Editing an antibody Fv against the transcriptional regulator EmrR

The target is EmrR, a DNA-binding transcriptional regulator of the MarR/EmrR family from Caudoviricetes, possibly a single domain of it. The site comprises two strands, their connecting loop and the neighbouring helical surface.

Target sequence: MITITKPVFSDNAKKVLKHLQENQGKDETFKDIAKAVHLTDKATNCIITSSLVRKGYAVRELQPDGGTNFIRLTDEGMKVDPEITVTYTK

Starting Fv: VH: QVQLQQPGADLVRPGVSVKLSCKASGYTFTKGIMNWVKQRPGQGLEWIGMIFPLYDKARLSQKFKDKATLTVDKSSSTAYMQLSSPTSEDSAVYYCARSTRTNPALDYWGQGTLVTVSA VL: DIVLTQSPASLTVSLGQRATISCRASKSLFKEDENYLEWYQQKPGQPPKLLIYRASTLQSGIPARFSGSGSRTDFTLTINPVEADDVATYYCQQTRSAPYTFGGGTKLEIK

Backbone model:
Amino acid sequence: MITITKPVFSDNAKKVLKHLQENQGKDETFKDIAKAVHLTDKATNCIITSSLVRKGYAVRELQPDGGTNFIRLTDEGMKVDPEITVTYTK
Amino acid sequence: QVQLQQPGADLVRPGVSVKLSCKASGYTFTKGIMNWVKQRPGQGLEWIGMIFPLYDKARLSQKFKDKATLTVDKSSSTAYMQLSSPTSEDSAVYYCARSTRTNPALDYWGQGTLVTVSA
Amino acid sequence: DIVLTQSPASLTVSLGQRATISCRASKSLFKEDENYLEWYQQKPGQPPKLLIYRASTLQSGIPARFSGSGSRTDFTLTINPVEADDVATYYCQQTRSAPYTFGGGTKLEIK
């Protein structure tokens, strides 16, 4: 039996999550976030989908002009510790 | 409890504009989006458009761009749709239906207003 | 505009059996990790009622005998087992992009 502990969030996912937690209330698209955290638009959008939206930490908010969605944290996303780890046994 | 109240019927003369109302209750009006849907007798459903009360901004299907005008009164939590220059093709049931800014599904519907356009 | 094609146009089943209704989209409804396809039930003289959203999520208060499946362009509503209360017309709707178009409907009857 081997016990493995590893971070839930990659280094880049932590940057995105921390940015959103520190900037609650701002109207930011994934492109705005990418600029702020110094990542590409593609990498940032992928992180938002796979690490945040799919996990229930963020939602995409529809805009009235049909423009790019704003990214909002859920209550869970506001509370989650970006440094959390997961432990499992092989 | 979410409710959307619509008048049951409206008899309209051709060419005389009509304004349909939808009074919302049981939720924060500005967190929702109000959609309007047309259904002719014995026919399917047709999306007219939606309005964002928070922004006072509407989006209309291109088909209805010159036929319908969507407005809201935030103080009374009421959405309106005005039909301009009604013809017999505008005779239908008109529903208001709610969605949210993060979930576009129409989770609550009004009972609909039957508009009859007659000479 | 995204066109939704429902089949069959009408369907007759016996009580206790399975009903399957198809909705096919002219463009993928997959966006941002979700399929933006909703199912509604409409009984005569009533407004439509939301059954399923995002292709497969059961709306609160809807019996578990209703289920949705599929992805991208091909979607299915399943009613199993069919009960007398299910006599209605069923519509799909896409909400991937405005205008949020509906399918033509499927009328369910019980023999």
């Amino acid at each position: 039996m081997i016990t493995i502990t590893k971070p839930v969030f990659s280094d880049n996912a932590k940057k995105v999550l921390k940015h959103l937690q520190e900037n609650q209330g701002k109207d930011e698209t994934f492109k705005d976030i990418a600029k702020a955290v110094h990542l590409t638009d593609k990498a940032t959008n992928c992180i938002i989908t796979s690490s945040l939206v799919r996990k229930g930490y963020a939602v995409r908010e529809l805009q009235p002009d049909g423009g790019t969605n704003f990214i909002r944290l859920t209550d869970e996303g506001m509370k989650v510790d970006p440094e959390i780890t997961v432990t499992y046994t092989k | 409890q979410v409710q959307l109240q619509q008048p049951g019927a409206d008899l309209v003369r051709p060419g005389v504009s009509v304004k349909l109302s939808c009074k919302a209750s049981g939720y924060t009006f500005t967190k929702g989006i109000m959609n309007w849907v047309k259904q002719r007798p014995g026919q399917g459903l047709e999306w007219i458009g939606m309005i964002f009360p928070l922004y006072d901004k509407a989006r209309l299907s291109q088909k209805f761009k010159d036929k319908a005008t969507l407005t809201v009164d935030k103080s009374s939590s009421t959405a309106y749709m005005q039909l301009s220059s009604p013809t017999s093709e505008d005779s239908a049931v008109y529903y208001c239906a709610r969605s949210t800014r993060t979930n576009p599904a129409l989770d609550y519907w009004g009972q609909g207003t039957l508009v009859t356009v007659s000479a | 505009d995204i066109v939704l094609t429902q089949s069959p146009a009408s369907l007759t089943v016996s009580l206790g059996q399975r009903a399957t209704i198809s909705c096919r989209a002219s463009k993928s409804l997959f966006k941002e990790d979700e399929n933006y396809l909703e199912w509604y039930q409409q009984k005569p003289g009533q407004p439509p009622k939301l059954l399923i959203y995002r292709a497969s999520t059961l709306q609160s208060g809807i019996p578990a005998r209703f289920s949705g499946s599929g992805s991208r362009t091909d979607f299915t509503l399943t009613i199993n087992p069919v009960e007398a209360d299910d006599v209605a017309t069923y519509y799909c709707q896409q909400t991937r992009s405005a205008p949020y178009t509906f399918g033509g409907g499927t009328k369910l009857e019980i023999k």

Nothing here has been made or tested in a laboratory; structures and outcomes alike are computed. Binder residues carry H: (heavy chain) or L: (light chain), and target residues have no prefix. Numbering is sequential along each chain, not an antibody scheme.

At the start, CDR-H2 meets the target loop: H:F52 lies against L62, Q63 and P64, H:Y55 and H:K57 against P64, and H:R59 against D65. In CDR-H3, H:R101 forms a salt bridge with E61 and a backbone hydrogen bond with L62, while H:T102 touches V59 and E61. In CDR-L1, L:E32 pairs with R60 and hydrogen-bonds to N69, and L:D33 touches T49. Each trial edits the best design so far, called the parent sequence.

1. If you make L:E32D, predicted binding goes up. The shorter acid keeps the R60 salt bridge and trades the N69 hydrogen bond for one to N45 and a backbone bond with T49. Next door, L:D33 gains a backbone bond with R54. Aspartate seems to let CDR-L1 engage the helical surface without releasing R60. The edit is carried forward.

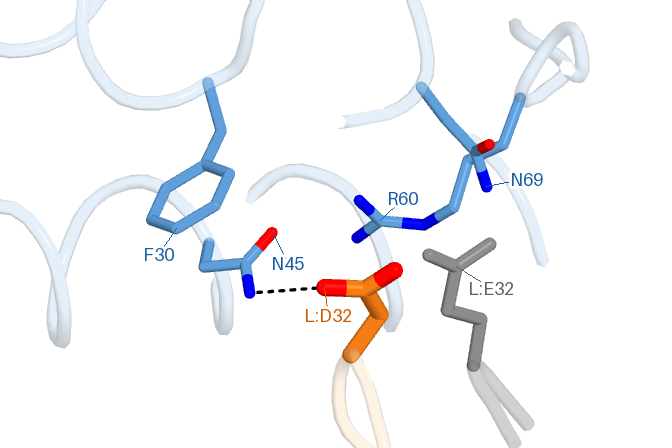
L:E32D beside F30, N45, R60 and N69, with the old side chain gray, the new one orange and target residues blue. Dashes in these pictures mark polar contacts in a single prediction; only those that persist from model to model count as bonds in the text.

2. Judged against the parent sequence, the H:P53V + L:D32E + L:E34D variant's modelled hold is looser. Glutamate at L:32 returns to N69 and gives up N45 and T49, while the shortened L:D34 loses the salt bridge to R54. Neither residue at H:53 makes lasting contact. Either light-chain edit could be responsible, and all three are dropped.

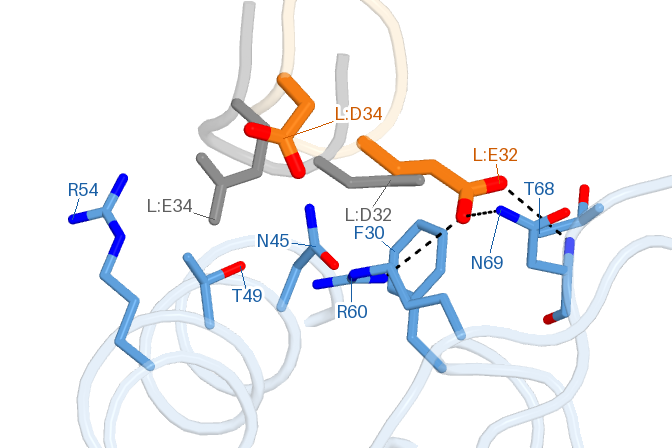
L:D32E and L:E34D with N45, T49, R54, R60 and N69.

3. With H:K57V + H:R101V in place, the binder is predicted to outperform the parent sequence. H:V57 still touches P64, whose nonpolar ring may suit valine better than lysine. H:V101 gives up the salt bridge but stays against E61 and keeps the L62 backbone bond. H:R59 gains a hydrogen bond to the D65 backbone. Both edits are kept, though their contributions cannot be separated.

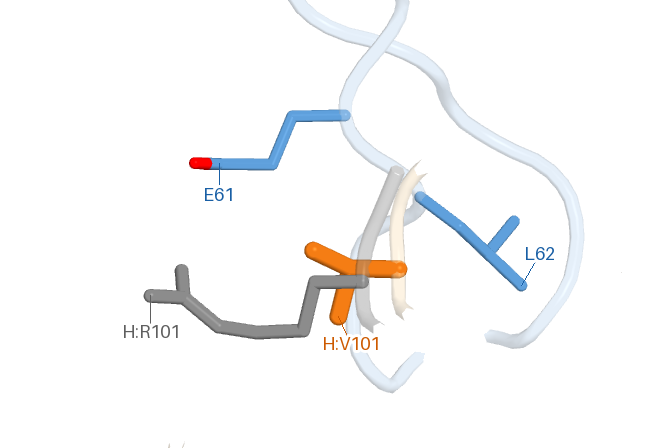
H:R101V beside E61 and L62.

4. For H:Y55W + H:V101M, the computed effect on binding is unfavorable. Tryptophan meets P64 as tyrosine does. Methionine keeps the L62 backbone bond, which needs no particular side chain, but loses contact with E61. That loss may matter, as may the larger ring at H:55. The parent sequence stays.

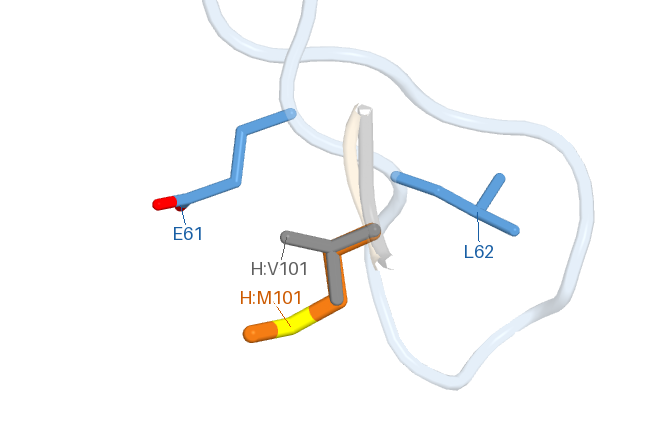
H:V101M beside E61 and L62.

5. Variant H:Y55L + H:V101I + L:E34T shows essentially no change in predicted affinity. Leucine still meets P64, and isoleucine, branched like valine, preserves the E61 and L62 contacts. L:T34 loses T49 and the R54 salt bridge, L:D32 swaps N45 and T49 for N69, and H:R59 no longer rests against D65. New hydrogen bonds, from L:K31 to the G67 backbone and L:D33 to T49, may compensate. The edits are not kept.

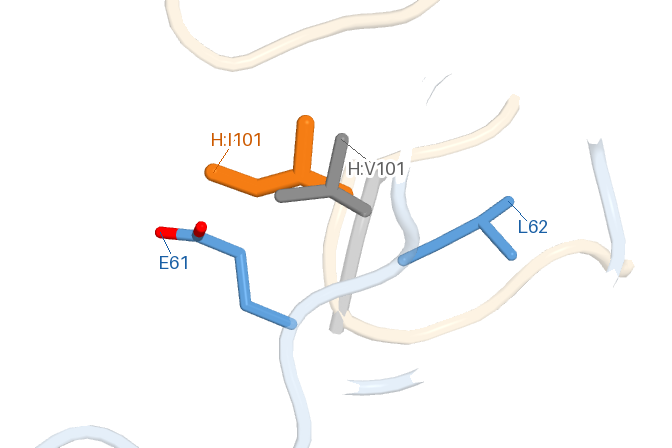
H:V101I beside E61 and L62.

6. If you make H:S99A + H:V101R + L:D32E, predicted binding goes down. H:99 stays clear of the target, and arginine restores the E61 salt bridge. L:E32 spreads over F30, R60, T68 and N69 but abandons N45 and T49, while L:D33 loses R54 and H:R59 loses D65. As in trial 2, leaving the helical surface is a plausible cost. The parent sequence is retained.

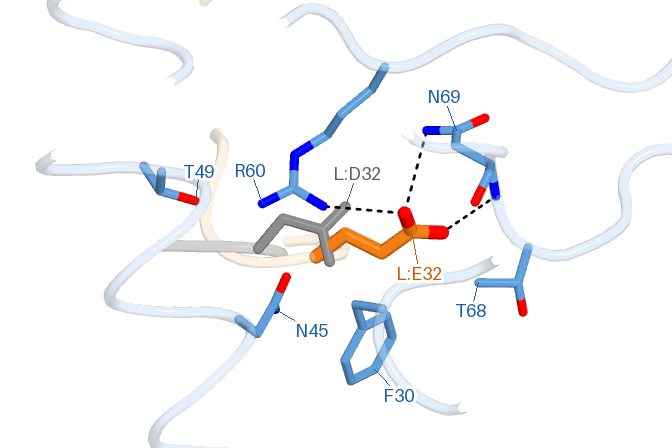
L:D32E among F30, N45, T49, R60, T68 and N69.

7. Against the parent sequence, the L:D32T variant's modelled hold is far looser. Threonine keeps the backbone bond with T49 and still touches R60, but the salt bridge and the N45 hydrogen bond disappear. This single edit suggests that the carboxylate's polar bonds matter, and that merely touching R60 is insufficient. Aspartate stays.

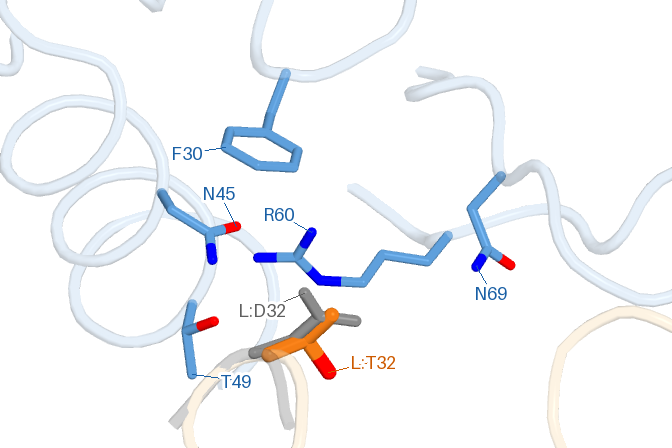
L:D32T with N45, T49 and R60.

8. With H:F52Y + H:V101Y in place, the binder is predicted to fall far short of the parent sequence. H:Y52 keeps P64 but loses L62 and Q63, perhaps because its hydroxyl displaces the ring. H:Y101 keeps the L62 backbone bond but leaves E61. Either loss could contribute, and neither edit is kept.

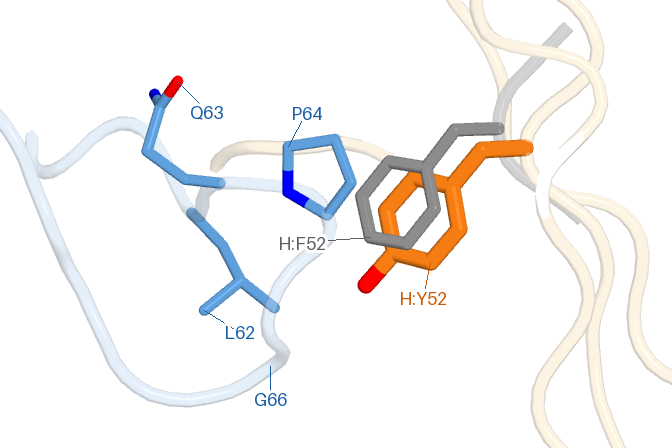
H:F52Y beside L62, Q63, P64 and G66.

9. For H:T102N, the computed effect on binding is neutral. Asparagine lies against V59 as threonine does and adds a hydrogen bond to the R60 backbone, while L:D33 picks up C46. The new bond may only repay the cost of stripping water from the amide. Threonine stays.

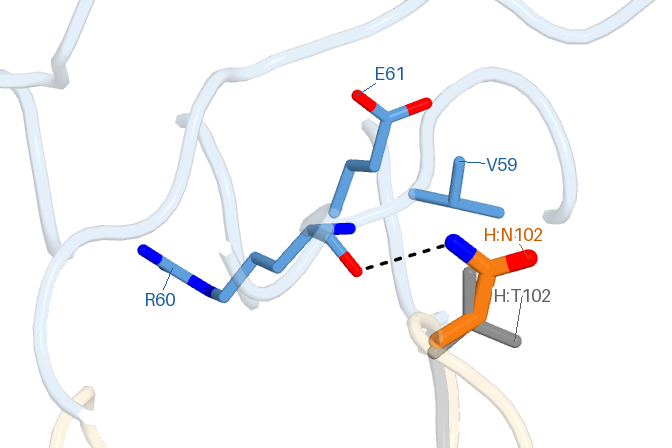
H:T102N beside V59, R60 and E61.

10. Variant H:F52M + H:V57L + L:D32W shows a large loss in predicted affinity. Leucine maintains the P64 contact, but methionine only grazes the residues that phenylalanine covers, and H:R59 stops resting against D65. Tryptophan touches R60 and N69 and keeps the T49 bond, yet lacks the salt bridge and the N45 bond. Both chains probably suffer, and the edits are discarded.

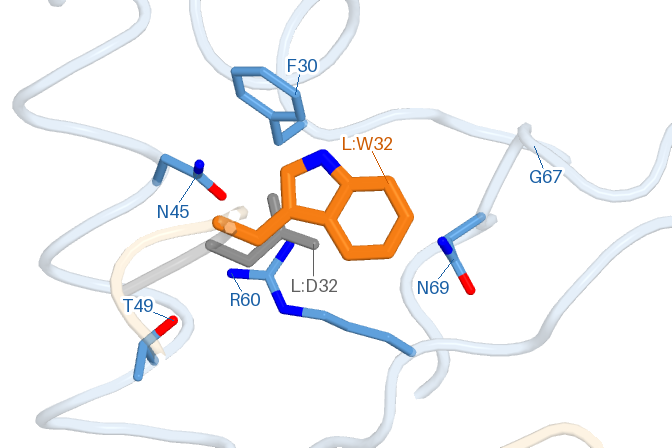
L:D32W among F30, N45, T49, R60, G67 and N69.

11. If you make H:F52I alone, predicted binding drops sharply. Isoleucine loses L62 and P64 and merely brushes Q63, and H:R59 again loosens against D65. Hydrophobicity is evidently not enough: a flat ring seems to span this loop as a short, branched side chain cannot. Phenylalanine stays.

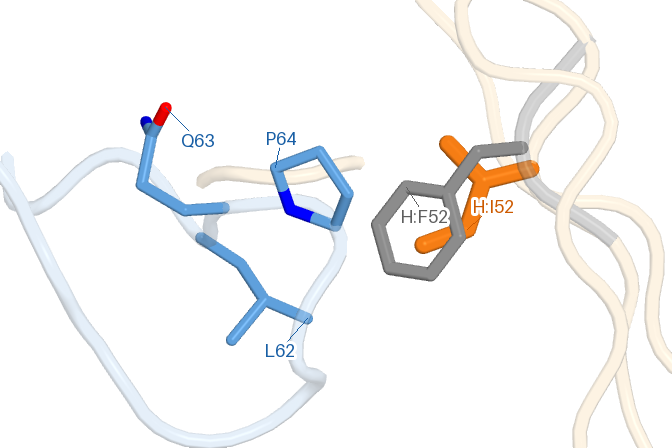
H:F52I beside L62, Q63 and P64.

12. Judged against the parent sequence, the H:V101R + L:F30Y + L:A98L variant's modelled hold is firmer. Arginine keeps valine's contacts, restores the E61 salt bridge and adds hydrogen bonds to Q63 and the L62 backbone. In CDR-L3, leucine reaches G66, which alanine does not, and glycine's lack of a side chain may give it room. L:30 remains off the target. Since arginine is removed in trial 3's gain and present in trial 6's loss, its value may depend on context. All three edits are carried forward, with the credit unresolved.

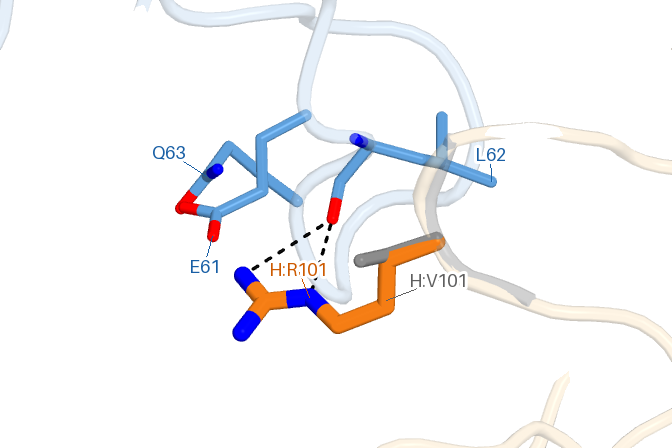
H:V101R beside E61, L62 and Q63.

13. With H:R101K + L:D32N + L:E34K in place, the binder is predicted to underperform the parent sequence badly. The variant cannot be placed reliably on the target, so its contacts are unknown. The edits remove the acids paired with R60 and R54 and put a positive charge where L:E34 meets R54, making charge mismatch a reasonable suspect. None is kept.

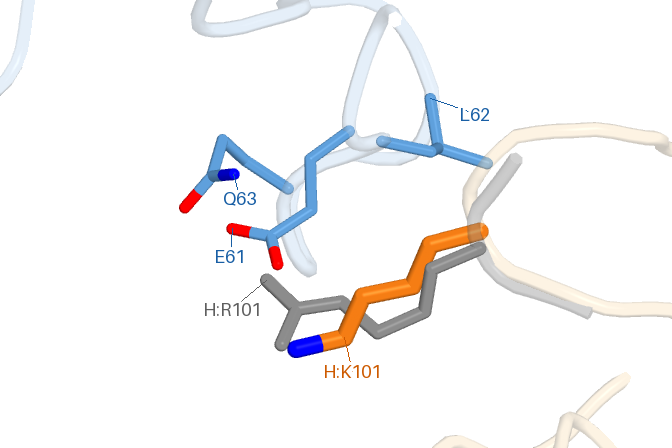
H:R101K laid onto the parent sequence's pose, with E61, L62 and Q63.

14. For H:F52P + L:Y100R, the computed effect on binding is strongly unfavorable. No trustworthy bound arrangement emerges, so new contacts cannot explain it. Proline removes the aromatic ring covering L62, Q63 and P64 and may distort CDR-H2, while arginine introduces charge where tyrosine skims the nonpolar L62. The parent sequence stands.

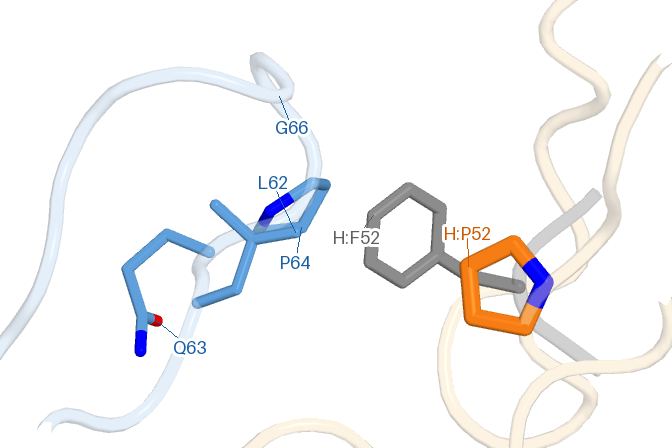
H:F52P with L62, Q63, P64 and G66.

15. Variant H:M50V + H:R59N + L:D32P shows a large loss in predicted affinity. H:V50 loses faint contacts with L62 and G66, and H:N59 bonds to the P64 backbone but no longer reaches D65. L:P32 gives up T49 and R60 and only brushes N45, and L:E34 slips off T49. Trial 7 suggests that losing the aspartate could suffice, though the other edits may contribute. All are dropped.

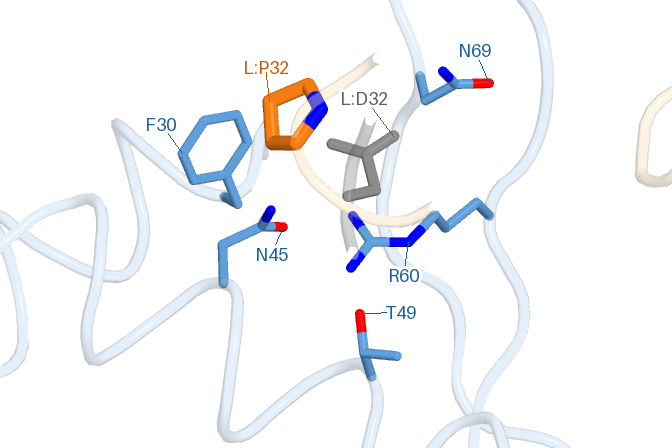
L:D32P with N45, T49 and R60.

16. If you make H:I33T + H:R101Y + L:L98I, predicted binding goes down. Tyrosine retains only the backbone pairing with L62, losing E61 and Q63. H:T33 loses a slight touch on L62, and L:I98 skims D65 and G66 where leucine rests against G66. Each edit thins the interface, so none can be singled out. The parent sequence stays.

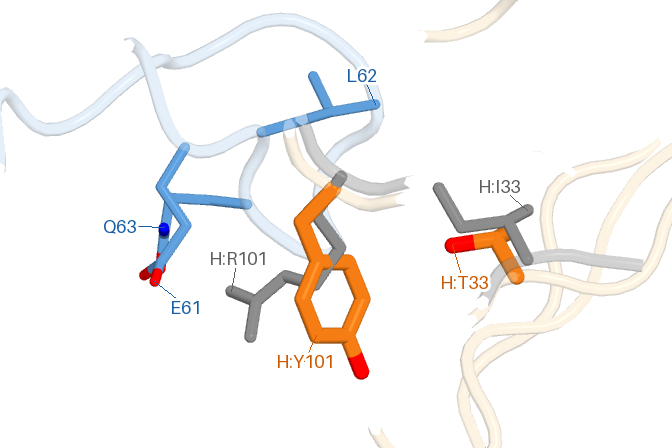
H:R101Y and H:I33T with E61, L62 and Q63.

The best design overall comes from trial 12 and differs from the start by H:K57V + L:F30Y + L:E32D + L:A98L, with H:101 back at arginine. It is predicted to bind far better than the starting Fv, and its interface is modelled with confidence.

Final Fv: VH: QVQLQQPGADLVRPGVSVKLSCKASGYTFTKGIMNWVKQRPGQGLEWIGMIFPLYDVARLSQKFKDKATLTVDKSSSTAYMQLSSPTSEDSAVYYCARSTRTNPALDYWGQGTLVTVSA VL: DIVLTQSPASLTVSLGQRATISCRASKSLYKDDENYLEWYQQKPGQPPKLLIYRASTLQSGIPARFSGSGSRTDFTLTINPVEADDVATYYCQQTRSLPYTFGGGTKLEIK

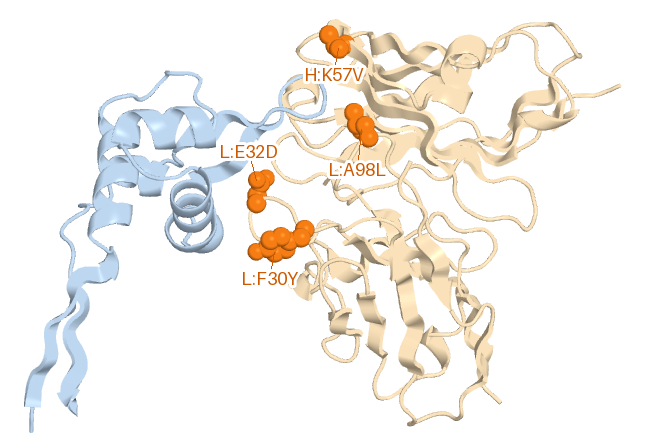
The final complex, with the target pale blue, the binder pale orange and side chains that differ from the start as orange spheres.

For this target, the predictions favor two anchors: aspartate at L:32, a short acid that pairs with R60 while bonding to N45 and T49, and phenylalanine at H:52, a flat ring across L62, Q63 and P64. Single edits support both.

The evidence from combined edits is less certain. It favors an H:101 residue that stays against E61 while its backbone pairs with L62, as arginine, valine and isoleucine do. The best design also places H:Y55 and H:V57 against P64, H:R59 along D65 and leucine at L:98 against G66. L:E34 pairs with R54, though that bridge appears replaceable, and H:102 accepts threonine or asparagine beside V59.

The predictions argue against lengthening or neutralizing L:D32, replacing H:F52 and, more tentatively, putting methionine or tyrosine at H:101 or a positive charge opposite R54.